The starting design is a 70-residue minibinder that lays its second and third helices across a HIRAN domain-containing protein from Microbacteriaceae, on a site formed by loops, strands and helices. The structures and all effects on binding described here are computed predictions, not laboratory measurements.

Target sequence: MKFFPFRRGDANPLPADDRGSGKLGDYDYELRPGSRRGDTLLGLADSRPHQDEIARVLALGEDEITAVIPRRTLEEERVDAPMPVRLFAAQRPSGLVGHVPRGLENVVDAALARLAEAGGSPRIPARIVTAKGGLRVQLLMHETRG

Starting binder: SDEEELARVREEFKGRPPDIMFDDLMIAAQKLADKARDPKLSPEEKRRARRRHRAITAYLEEFMDREARR

Predicted structure:
Amino acid sequence: MKFFPFRRGDANPLPADDRGSGKLGDYDYELRPGSRRGDTLLGLADSRPHQDEIARVLALGEDEITAVIPRRTLEEERVDAPMPVRLFAAQRPSGLVGHVPRGLENVVDAALARLAEAGGSPRIPARIVTAKGGLRVQLLMHETRG
Amino acid sequence: SDEEELARVREEFKGRPPDIMFDDLMIAAQKLADKARDPKLSPEEKRRARRRHRAITAYLEEFMDREARR
């Protein structure tokens, strides 16, 4: 006897936040200088096409992974261009691993500006997590507080 | 032109070790972003910074694509 659970409607197993949404106001309060509100995480959007690349980076076994997101040019800011994301691990950049969720680009730009002003590398600490349906990349935004 | 500026950037950064080249390009992009937004600079100076920033960004993308394939 064989029985397989019926699985209709399983077209996109990734969590909703992988679809590029977020609320800007949540980050404005959480990332103020001096805030101690704990972890403030920004999950990348559109990681599904990049699962092999994310897995490759995870397999490197590096303790520290950062996100590579070059500061947008003024032309890119004016048209609100998407912000593709790569990882940096083992002294090398990866291929694409996702995008900053739409509507959160200014949060990332502000974080990059804070990191540059503090004299550190303009790379945002990141981690790879295993979720149902695939691997995700999270930016550790709380680590960009001034 | 943007094409001429990109050619200059390629030549300027050619031959650097990959980890140094990456850091140098990222720092250059950030500095040029700051210049392009600096109200104390003339419009001409800001336009030059924007043109170089586009070239640095383009070269950084070329570099990262090559490194990701290795």

On binder helix 2, Phe22 and Met26 cover target Val68, Asp23 pairs with target Arg123, and Arg37 pairs with target Glu77. On helix 3, His53 hydrogen-bonds to the backbone of target Arg71, while Glu61 and Asp65 form salt bridges with target Arg86. Each round mutates the baseline, meaning the best binder so far. Mutations come in pairs, so their individual effects can only be inferred.

## Round 1: F22W and D65I

This pair is predicted to weaken binding greatly. Phe22 lay against target Val68, Phe88 and Arg123, but tryptophan keeps only Phe88, and the binder shifts. Ile65 also gives up the salt bridge to target Arg86. Both excess bulk and lost charge pairing may contribute.

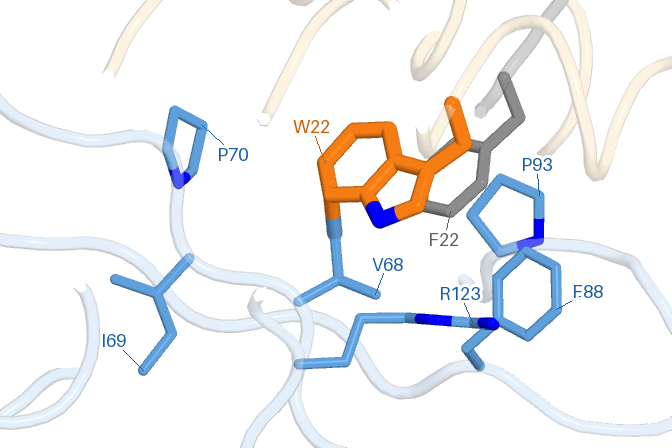
F22W near target Val68, Phe88 and Arg123, with the old side chain gray, the new one orange and target residues blue. Only one of the repeated predictions is pictured each time, with dashes for its possible hydrogen bonds; a bond that most other predictions lack is treated as absent in the text.

## Round 2: R50Y and R70E

With R50Y and R70E, predicted affinity falls. Tyr50 rests on target Thr73 instead of Leu74, and Glu70 loses the backbone hydrogen bond to target Arg92. A new salt bridge from binder Asp34 to target Arg71 comes with the loss of the one from binder Arg54 to target Glu75.

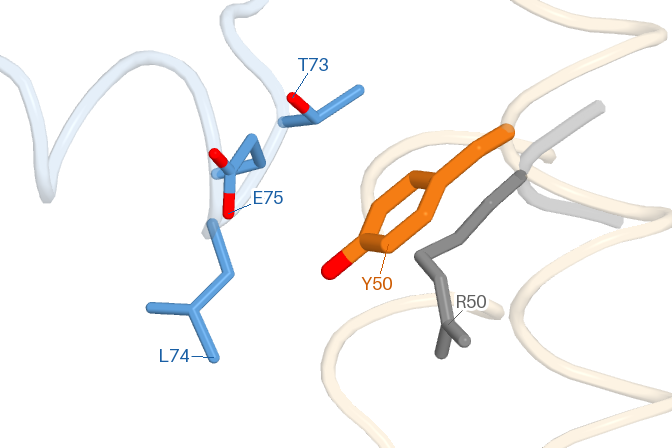
R50Y beside target Thr73, Leu74 and Glu75.

## Round 3: R37H and E67D

This variant is expected to be a much weaker binder. It cannot be placed reliably, so its contacts are unknown. Histidine is shorter than arginine and mostly neutral, making it an unlikely partner for target Glu77, and aspartate may fit less well against target Pro93.

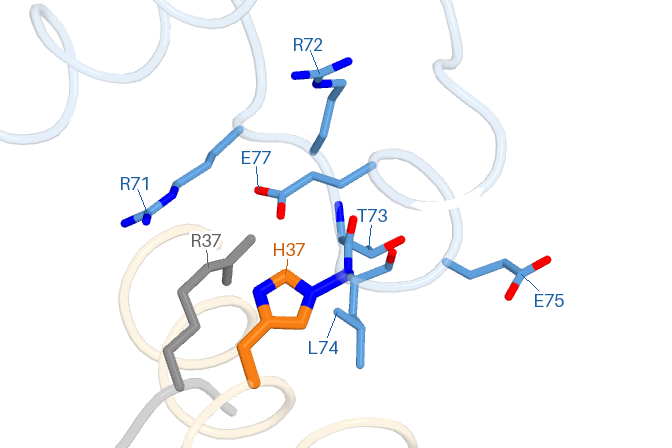
R37H with target Arg71, Leu74 and Glu77.

## Round 4: H53R and E67T

Predicted affinity is far lower with H53R and E67T, and again no dependable binding position emerges. His53 contacted target Thr73 and the Arg71 backbone. Arginine would bring extra length and positive charge to an already basic loop, which may be unfavorable.

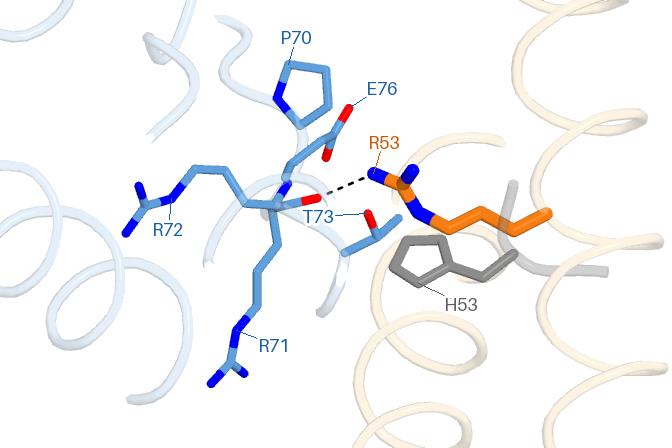
H53R with target Arg71, Arg72 and Thr73.

## Round 5: Q30Y and M64W

These mutations are predicted to weaken binding sharply. Tyr30 keeps target Ala116, adds Arg71 and Leu112, and hydrogen-bonds to the Ile69 backbone. Trp64 retains target Arg86 and Pro93 while reaching Val68 and Pro70. The contacts grow richer, so they do not explain the result.

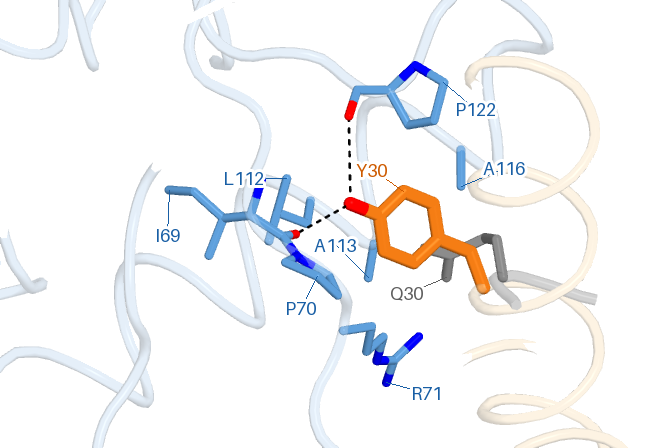
Q30Y among target Ile69, Arg71, Leu112 and Ala116.

## Round 6: R37S and H53W

Predicted affinity is about the same with R37S and H53W, so the baseline stays. Ser37 loses the salt bridge to target Glu77, but removes a positive charge near Arg71 and hydrogen-bonds to the Leu74 backbone. Trp53 preserves the histidine's contacts and adds target Glu76. Gains and losses plausibly cancel.

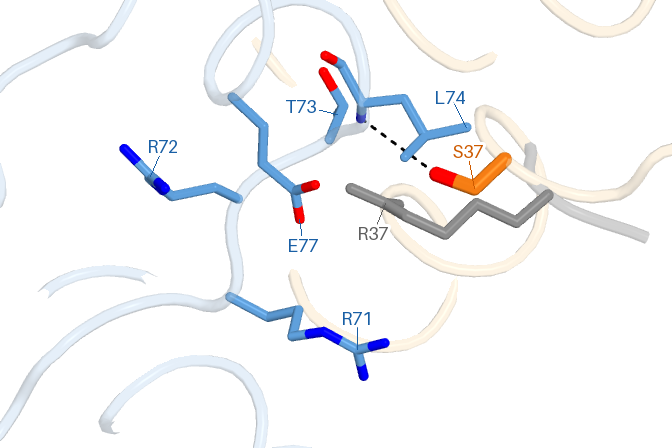
R37S near target Arg71, Leu74 and Glu77.

## Round 7: R50K and E67D

Predicted affinity falls steeply with R50K and E67D. The original residues touched target Leu74 and Pro93, respectively, but the new complex is too uncertain to show what changes. Preserving charge evidently does not make a mutation harmless.

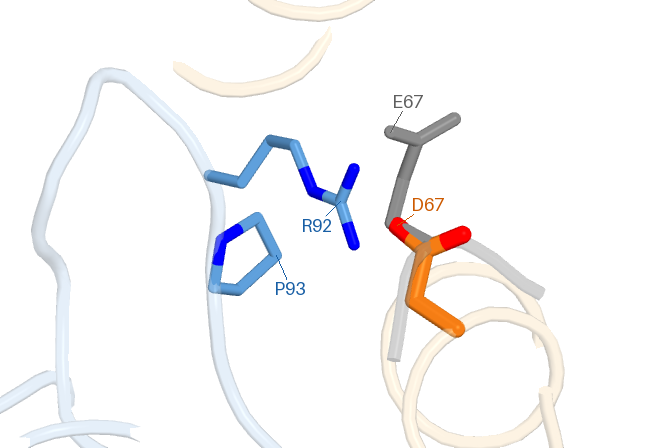
E67D by target Arg92 and Pro93, with the variant laid onto the earlier design's pose.

## Round 8: Q30A and A68L

A much weaker binder is expected from Q30A and A68L. Ala30 only grazes target Ala116, where glutamine sat snugly, while Leu68 extends from target Ser94 to Gly95. Binder Arg50 and Arg54 also lose their hold on target Leu74 and salt bridge to Glu75, respectively. These losses may outweigh the added reach.

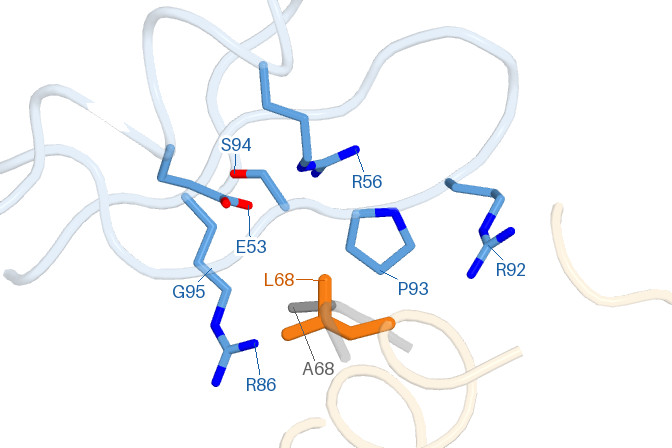
A68L beside target Pro93, Ser94 and Gly95.

## Round 9: R37K and E61F

This combination is predicted to weaken binding substantially. Lys37 still pairs with target Glu77 and sits near the like-charged Arg71, but loses the hydrogen bond to the Arg72 backbone. Phe61 trades a salt bridge with target Arg86 for contact with Pro70, possibly a poor exchange.

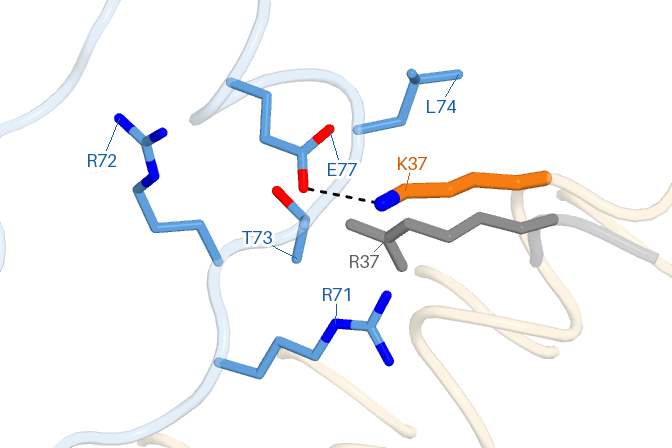
R37K near target Arg71, Arg72 and Glu77.

## Round 10: F22L and E67M

Predicted affinity rises with F22L and E67M, and this becomes the baseline. Leu22 keeps target Val68 and Phe88 but leaves Arg123. Met67 retains the backbone hydrogen bond to target Arg92 and offers Pro93 a nonpolar neighbor, which may suit its ring better. Although some contacts disappear elsewhere, binder Asp19, Asp23 and Gln30 gain target Gln91, Pro122 and Ala113, respectively.

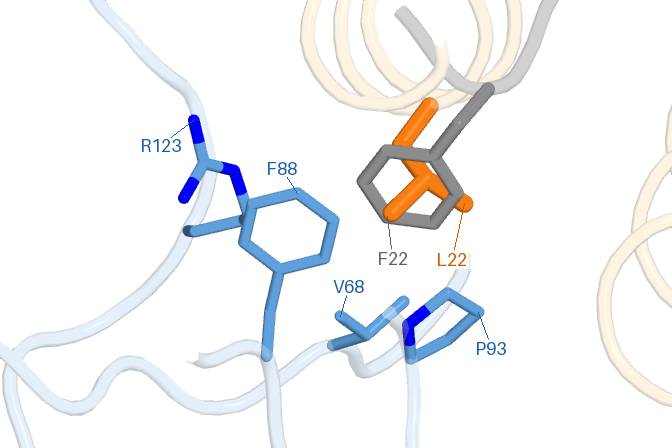
F22L with target Val68, Phe88 and Arg123.

## Round 11: I27V and R37Q

Against the new baseline, I27V with R37Q gives lower predicted affinity. Val27 still meets target Pro122, but neutral Gln37 loses the salt bridge to target Glu77 and only brushes Arg71 and Leu74. Binder Ala33 also leaves target Arg71, suggesting a looser fit along that loop.

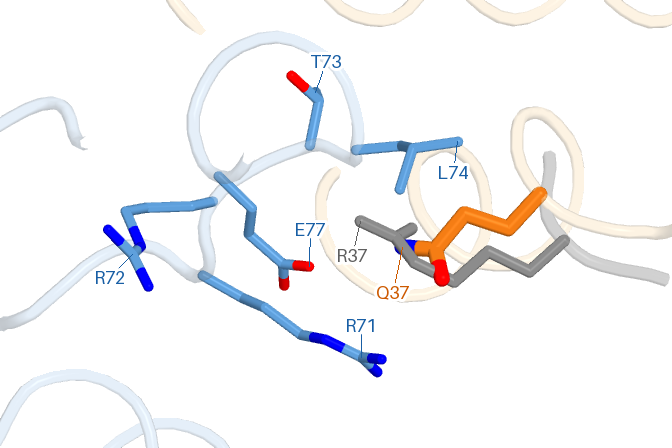
R37Q near target Arg71, Leu74 and Glu77.

## Round 12: D19S and Q30N

The variant with D19S and Q30N is expected to be a weaker binder. Ser19 makes no consistent contact where aspartate met target Phe88 and Gln91. The binder sits differently, with Asn30 hydrogen-bonding to target Arg92 and the Pro93 backbone instead of lying by Ala113 and Ala116. The shorter side chains may fail to anchor the earlier arrangement.

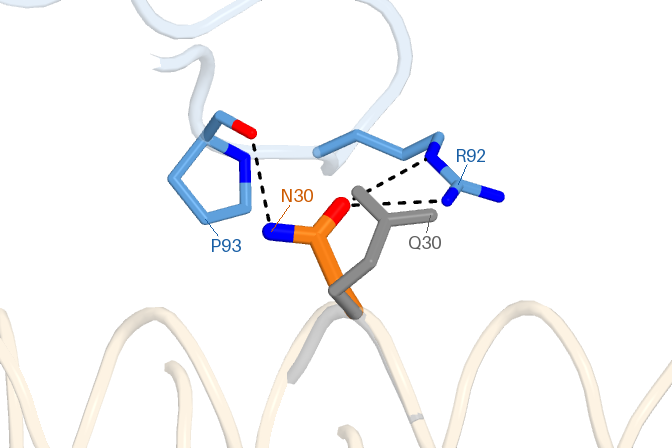
Q30N by target Arg92 and Pro93, with the old binder laid onto the new pose.

## Round 13: D19E and I27P

Predicted affinity is much lower with D19E and I27P, and there is no trustworthy complex to inspect. Ile27 rested on target Pro122 from within helix 2. Proline cannot donate a backbone hydrogen bond, so it may disrupt that helix.

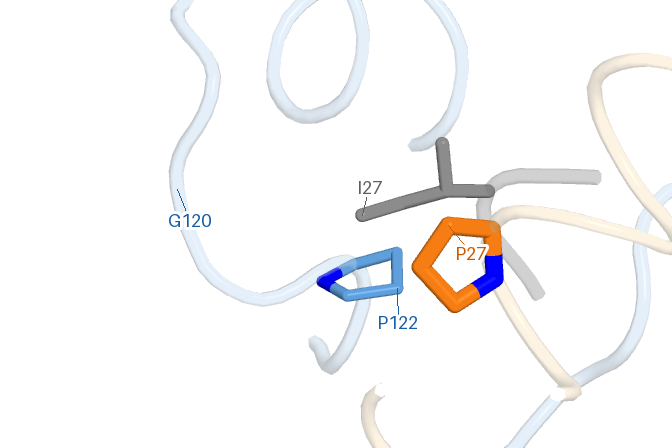
I27P with target Gly120 and Pro122.

## Round 14: L22V and R50D

Together, L22V and R50D are predicted to strengthen binding, and both join the baseline. Val22 keeps target Val68 and Phe88 and regains Arg123. Binder Pro18 now reaches target Phe88, and binder Asp19 hydrogen-bonds to target Gln91, so the smaller side chain may let the helix settle closer. Asp50 touches target Leu74 as arginine did.

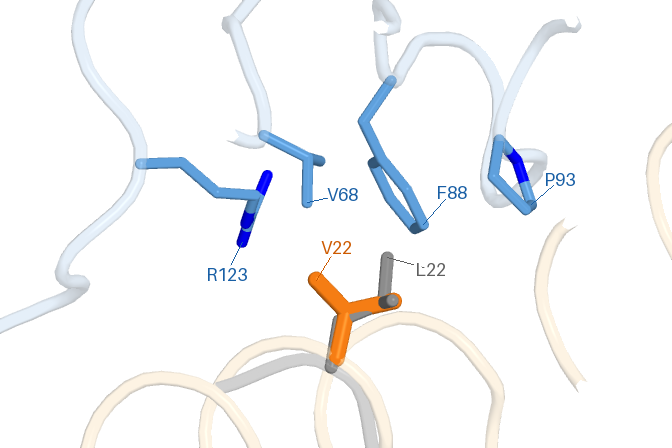
L22V with target Val68, Phe88 and Arg123.

## Round 15: M26V and Q30F

This pair leaves predicted affinity essentially unchanged and is not kept. Val26 holds target Pro122 but loses Val68, Ile69 and Arg123. Phe30 adds target Leu112 to the glutamine's contacts, perhaps compensating.

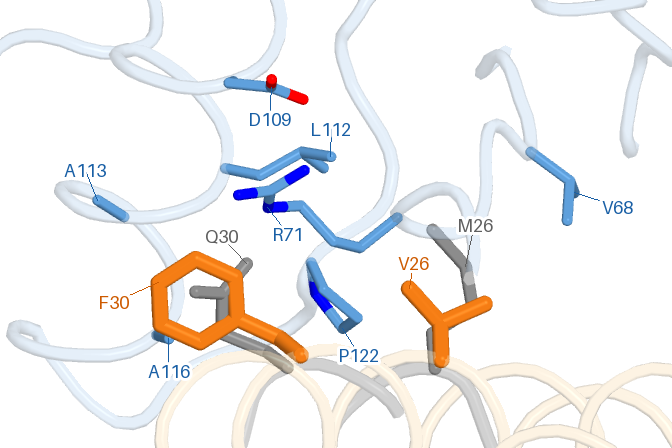
Q30F and M26V among target Val68, Leu112, Ala116 and Pro122.

## Round 16: D19N and M67A

With D19N and M67A, predicted affinity holds roughly steady, and the baseline stands. Asn19 stays against target Phe88 and Gln91 without the hydrogen bonds, and Ala67 still touches target Pro93. Neither those bonds nor methionine's length appears essential.

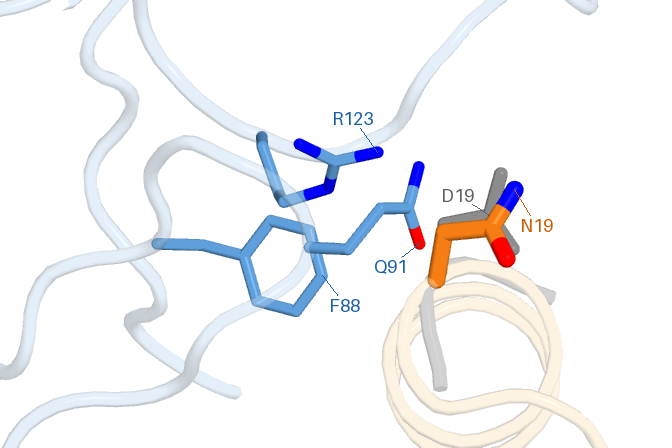
D19N beside target Phe88, Gln91 and Arg123.

## The resulting design

The best design comes from round 14 and carries F22V, R50D and E67M relative to the start. Its predicted affinity is far higher than the starting binder's, and its interface is modelled with confidence.

Final binder: SDEEELARVREEFKGRPPDIMVDDLMIAAQKLADKARDPKLSPEEKRRADRRHRAITAYLEEFMDRMARR

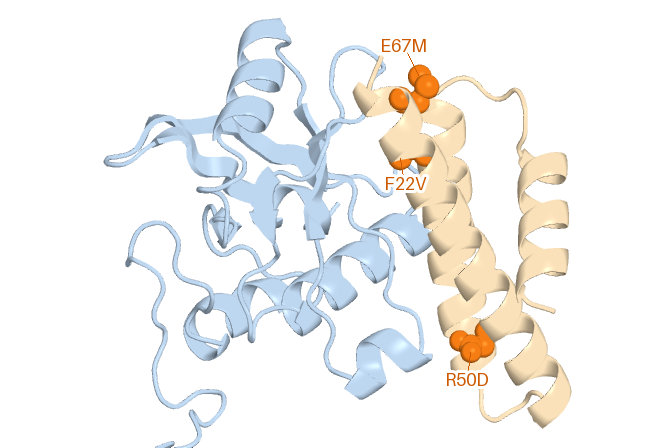
The final complex, with the target pale blue, the binder pale orange and side chains that differ from the start as orange spheres.

The predictions favor a compact nonpolar center: a small aliphatic side chain at binder position 22 against target Val68 and Phe88, supported by binder Met26, Ile27 and Met64. At position 67, methionine or alanine suits target Pro93, whereas every variant with aspartate or threonine there lacks a reliable pose.

Around that center, the favored designs keep acids at binder positions 61 and 65 for target Arg86, and at 23 for target Arg123. They also keep hydrogen-bond donors at 37 and 53 for the target backbone from Arg71 to Leu74. Position 19 accommodates aspartate or asparagine, position 30 glutamine or phenylalanine, and position 50 aspartate.

Bearing in mind that no mutation is tested alone, the predictions argue against tryptophan at 22, proline within helix 2, shortening Gln30, combining Tyr30 with Trp64, and replacing the acids facing target Arg86 with hydrophobic residues.